# Side-chain changes in a minibinder against a DUF4440 domain protein

A lone tyrosine stands out in the binding site of this DUF4440 domain-containing protein from Actinomycetes, a surface it shares with two phenylalanines, many alanines and several charged residues. The binder is a helical protein of 66 residues. All structures here are predicted, and every binding outcome is computed from them rather than measured.

Target sequence: MGTAQGDLVAALHEAEQRLQTAVRSGDVEVLDVLMDDRAVYTGPDGRSFTKDEDLTAHRSRALAVDVLDQHDLQVTVVGATGVTRLLASLQGTAAGTPFAARLRYTRTWVHTDGIWRVLAAHASAAPDTLPGLSAAE

Starting binder sequence: SMVEELATNEGVLVMIIEILVVVKRQNGQPVTVDSIFGDVIKVLEEHGNFDPEVKKKVRRETEKIV

The predicted pose of the binder on its target:
Amino acid sequence: MGTAQGDLVAALHEAEQRLQTAVRSGDVEVLDVLMDDRAVYTGPDGRSFTKDEDLTAHRSRALAVDVLDQHDLQVTVVGATGVTRLLASLQGTAAGTPFAARLRYTRTWVHTDGIWRVLAAHASAAPDTLPGLSAAE
Amino acid sequence: SMVEELATNEGVLVMIIEILVVVKRQNGQPVTVDSIFGDVIKVLEEHGNFDPEVKKKVRRETEKIV
């Protein structure tokens, strides 16, 4: 299906934005639709969490994201596989404690039955997690 | 609720501890077991959870990450 490539790229871009909107609003019904049941999230320390654990963190508001500003979004589609990569500036609460963080995300998506769903996601700390030395450039 | 999940769901607890580590590091705050443990326990106690088995679990999970 080569003629729909540009349509799949646009759809993945839209799915990424829909995911981010759902994260900012804690909309677990939309998050549930946008994630494959087998999805795994791997955090900055290399620990992995299931879809159910991720949804539970959002549903319970143990993790609540109020601001998510995307930067440097890159979207790649090869067949029914998609990859989104971005730098995110996040603000919210974690266990009620206010936080702000910068994380680089890579998400792997699969397109089935007309919809993109996340199958894997990985976050790592952004380069300015060492900001005290930025004066040296 | 947030408090019930922090007390009973290890995956959620570990995810939150990981976020707190990142936040404290970025803010130049101490990233120590006592600092992270204290943040989580404060929330649990503010919402009525004083279960010593939950406290042991939170400390243990914090020690693994920090």

Each mutant is compared with the parent sequence, meaning the best design up to that point.

## 1. L20K

L20K is expected to be a much weaker binder. Binder L20, in helix 2, rests against target T97, whereas the lysine mutant cannot be placed reliably on the target. A charge is probably costly in this partly covered position.

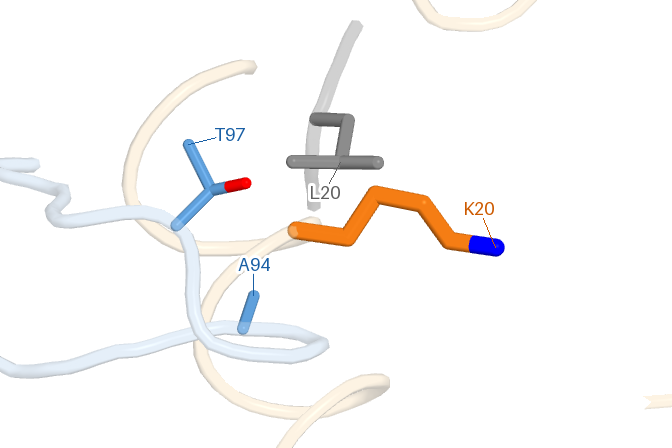
L20K overlaid on the parent pose, with the old side chain in gray, the new one in orange and target A94 and T97 in blue. Only one of the repeated predictions is pictured each time, with dashes for its possible hydrogen bonds; the text counts only contacts that most of the models share.

## 2. I19Q

With I19Q, predicted affinity is far lower. Binder I19 reaches from helix 2 to target L63, A94 and F99, and glutamine leaves the complex without a dependable model. Its amide would presumably shed water and find little to hydrogen-bond with among these nonpolar side chains.

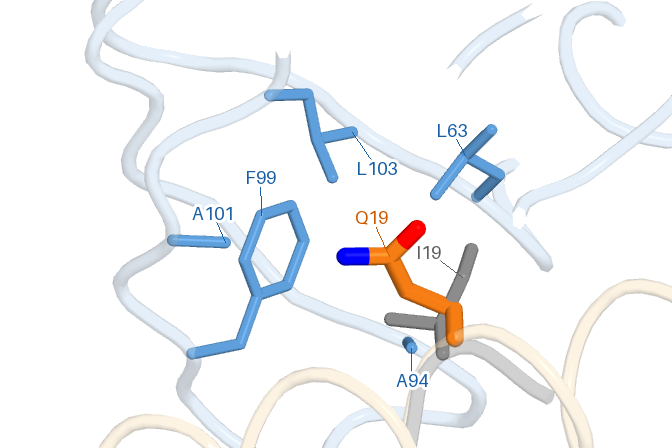
I19Q with target L63, A94, F99, A101 and L103.

## 3. G11R, V12F and I16M

Together, G11R, V12F and I16M are predicted to diminish binding greatly. All lie in helix 2. Binder R11 gains a salt bridge with target E53, but F12 trades target A57 for S60 and A62, and M16 loses target L63 and A94. The binder shifts, loosening some helix 1 contacts. Added bulk may be responsible, although no single change can be blamed.

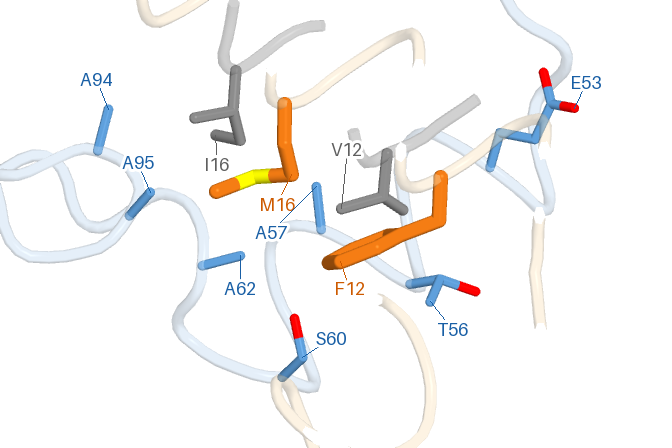
V12F and I16M with target E53, T56, A57, S60, A62, A94 and A95.

## 4. L20I

L20I leaves predicted affinity about the same, and the parent sequence is retained. Isoleucine lacks leucine's steady contact with target T97, and binder Q26 separates from target A101. Neither contact therefore seems essential.

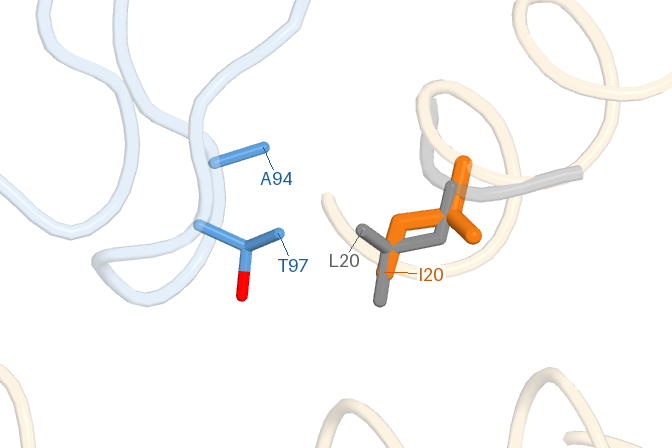
L20I with target A94 and T97.

## 5. L20N

The L20N mutant is expected to be a far weaker binder. Asparagine is close in size to the leucine that meets target T97, yet no convincing binding arrangement emerges. Taken with lysine and isoleucine, this suggests that binder position 20 needs hydrophobic character more than a particular contact.

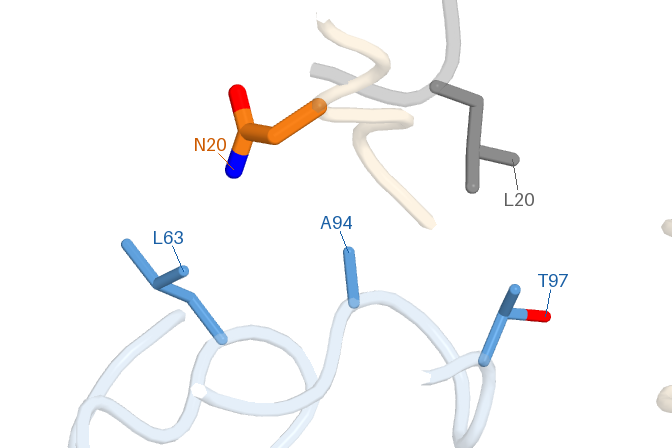
L20N overlaid on the parent pose, with target L63, A94 and T97.

## 6. I16Y

I16Y is predicted to diminish binding sharply. Binder I16 fits among target A62, L63, A94 and A95, while the tyrosine mutant's placement is uncertain. Alanines let a helix approach closely, which probably leaves too little room for an aromatic ring.

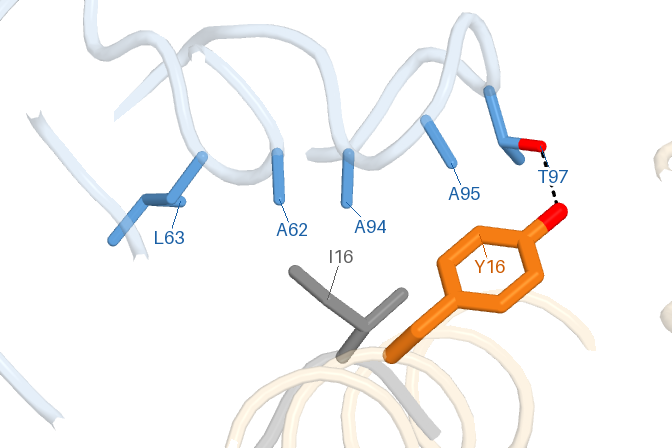
I16Y with target A62, L63, A94, A95 and T97.

## 7. V43F

For V43F, predicted affinity is lower. In binder helix 3, valine touches target A95, and phenylalanine also reaches A62. Binder M2, however, loses its packing against target R61, A62 and A95. The ring appears to displace the methionine, and new helix 1 contacts, including a salt bridge from binder E5 to target R59, do not compensate.

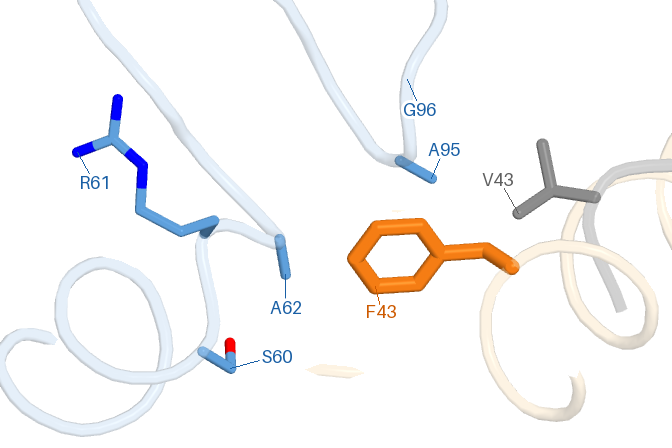
V43F with target S60, R61, A62, A95 and G96.

## 8. E5L, Q26V and K64L

The mutant combining E5L, Q26V and K64L is expected to be a much weaker binder. In helix 1, L5 only grazes target T56 and S60, where glutamate packs. In helix 2, V26 gives up target A101 and T129, while position 64 in helix 4 hardly meets target R47 with either side chain. Binder M2, L6 and I16 each lose a contact too. The three changes cannot be separated here.

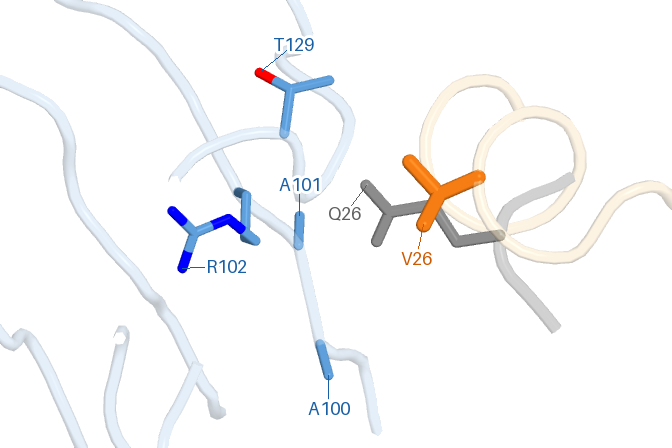
Q26V with target A100, A101, R102 and T129.

## 9. E18M

With E18M, predicted affinity is essentially unchanged, so glutamate stays. Binder E18, in helix 2, lies against target G43, P44 and the similarly charged D45. Methionine removes that pairing of like charges and adds target F49, but binder I19 loses target F99. These effects may cancel.

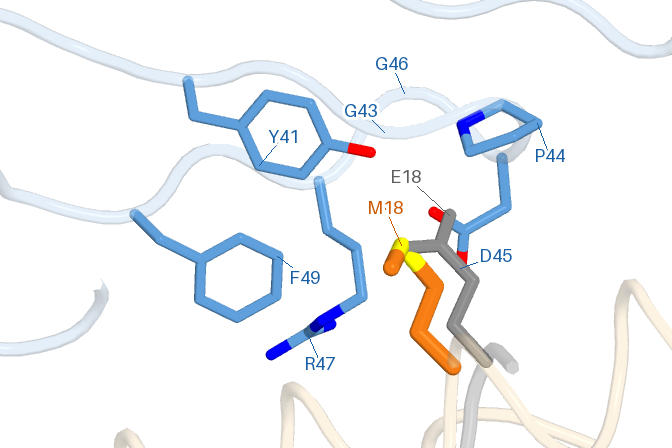
E18M with target G43, P44, D45, F49 and their neighbours.

## 10. I16T, I19L and Q26E

Predicted affinity is far lower with I16T, I19L and Q26E. The parent's two isoleucines cover the nonpolar patch around target L63 and A94, and its Q26 meets target A101 and T129. The mutant has no trustworthy bound structure, so contacts cannot show whether polarity, altered branching or charge is at fault.

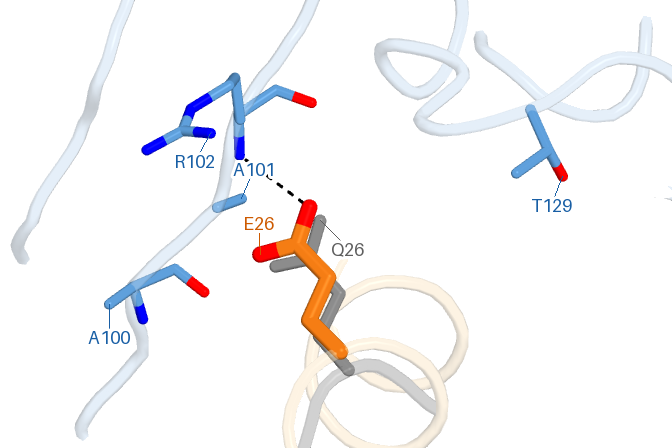
Q26E with target A100, A101, R102 and T129.

## 11. I16V

I16V is predicted to boost binding, and this mutant becomes the parent sequence. Valine keeps target A62, A94 and A95 but no longer reaches L63, and binder Q26 loses target A101. Lost contacts do not themselves explain a gain. A smaller side chain that remains nonpolar may seat more easily on the alanines, which would fit the poor predictions for mutants containing tyrosine, methionine or polar threonine here.

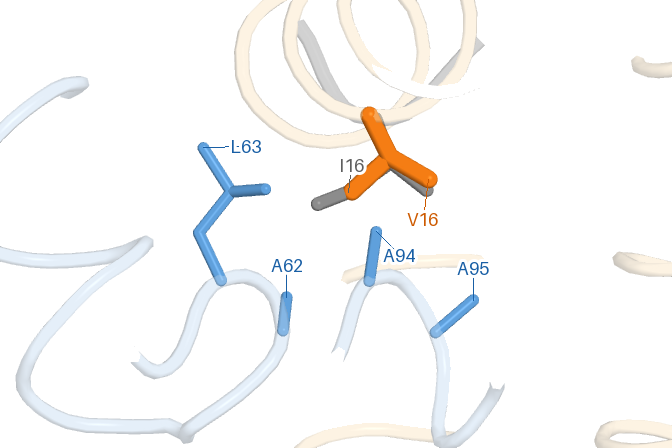
I16V with target A62, L63, A94 and A95.

## 12. E5L

On its own, E5L is predicted to diminish binding greatly. Leucine again makes only glancing contact with target T56 and S60. Binder M2 loses its backbone hydrogen bond to target S60 and its packing against R61 and G96, although binder V14 gains target R47. Glutamate seems to help position helix 1, and its removal could account for much of the result in mutant 8.

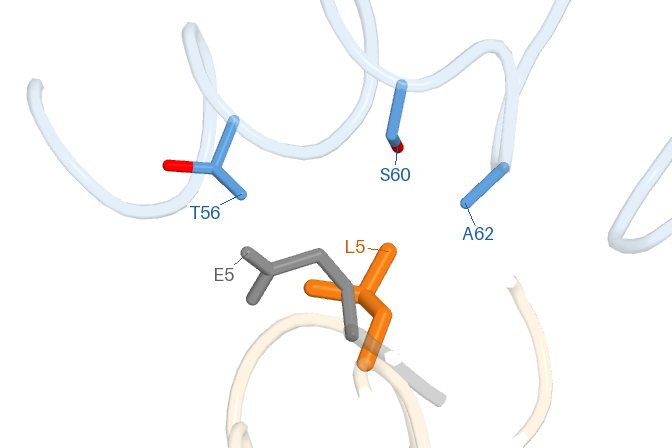
E5L with target T56, S60 and A62.

## 13. M2L

M2L is expected to be a far weaker binder. Leucine preserves the backbone hydrogen bond to target S60 and the contacts with A62 and A95, but misses R61 and G96. The longer, flexible methionine is probably better able to span these two target loops.

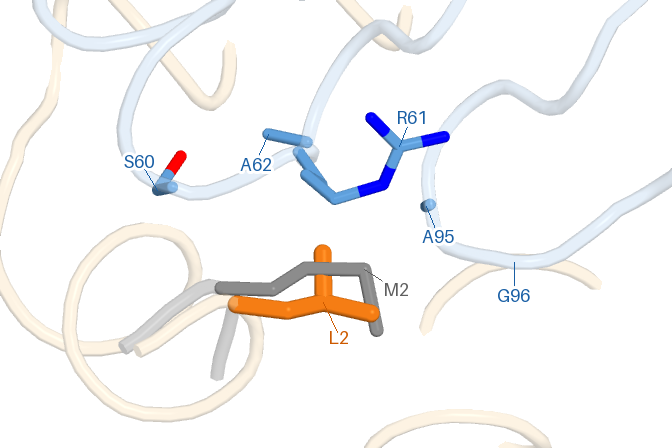
M2L with target S60, R61, A62, A95 and G96.

## 14. M15R, F37A and D39L

With M15R, F37A and D39L, predicted affinity is higher, and all three changes enter the parent sequence. Binder M15, in helix 2, touches target F49 and D54. Arginine lies against target Y41, F49 and L63 and forms a salt bridge with D54, using both its long stem and its charged tip. In binder helix 3, position 37 stays clear of the target and position 39 only brushes target T97. Binder V14 and I65 also gain target R47 and D45, respectively. Arginine offers a plausible explanation, but no mutant isolates it.

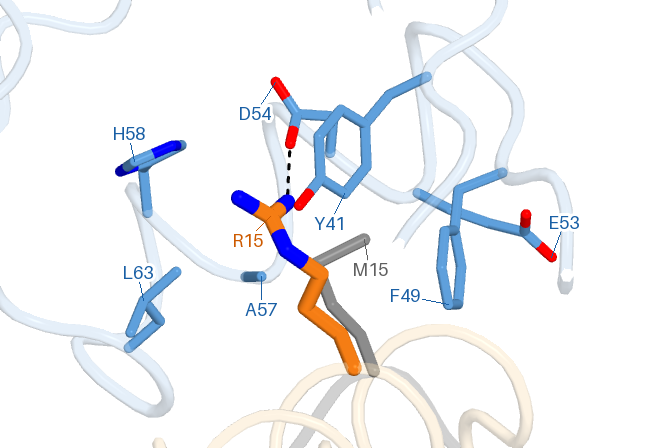
M15R with target Y41, F49, E53, D54, A57, H58 and L63.

## 15. V16M, E18V and I19W

The combination of V16M, E18V and I19W is predicted to diminish binding severely. Binder M16 adds target L63, and W19 adds target L63 and L103, while V18 keeps only target D45. Elsewhere, binder V12, V14 and R15 lose target A57, F49 and L63, respectively, despite a few other gains. The larger side chains may crowd out existing packing, although the shortened position 18 could also contribute.

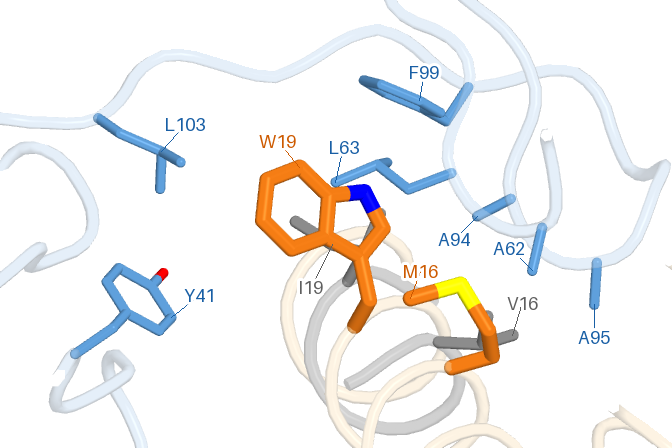
I19W and V16M with target Y41, A62, L63, A94, A95, F99 and L103.

## 16. V23S

V23S is expected to be a stronger binder and is carried forward. Like valine, this helix 2 serine touches target F99, but it also hydrogen-bonds to the backbone of target A100. Binder N27 gains a hydrogen bond to the same residue's backbone, while binder I19 loses target A94. A small polar side chain likely suits the available backbone groups of this strand.

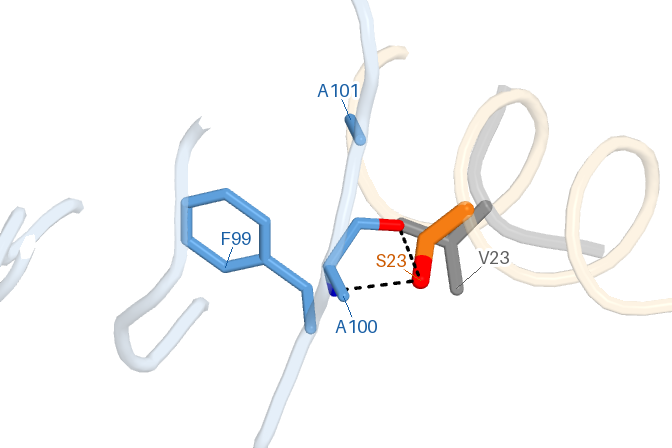
V23S with target F99, A100 and A101.

## The best design and what the predictions favor

The best design is mutant 16, which carries M15R, I16V, V23S, F37A and D39L. Its predicted affinity is far higher than that of the starting sequence, and its interface is modelled with confidence.

Final binder sequence: SMVEELATNEGVLVRVIEILVVSKRQNGQPVTVDSIAGLVIKVLEEHGNFDPEVKKKVRRETEKIV

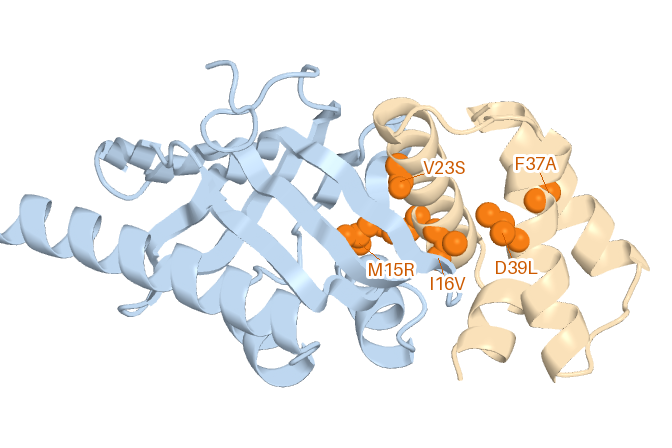
The final complex, with the target in pale blue, the binder in pale orange and side chains that differ from the start as orange spheres.

The predictions favor an interface carried by binder helix 2, with a compact nonpolar centre. Valine suits position 16, against target A62, A94 and A95. Isoleucine suits position 19, against target F99, and position 20 accepts leucine or isoleucine.

Around that centre, they favor polar side chains with partners: serine at binder position 23 for the backbone of target A100 and, less certainly, arginine at 15 for target D54 and the nearby aromatic rings. Position 18 accepts glutamate or methionine. Binder helix 1 does best with M2 spanning the target loops and E5 beside target T56 and S60.

The changes to avoid are charged or amide side chains at binder position 20, glutamine at 19, aromatic rings at 16 or 43, and leucine at 2 or 5. On the alanine-rich part of this target, a close fit tends to give higher predicted affinity than added bulk.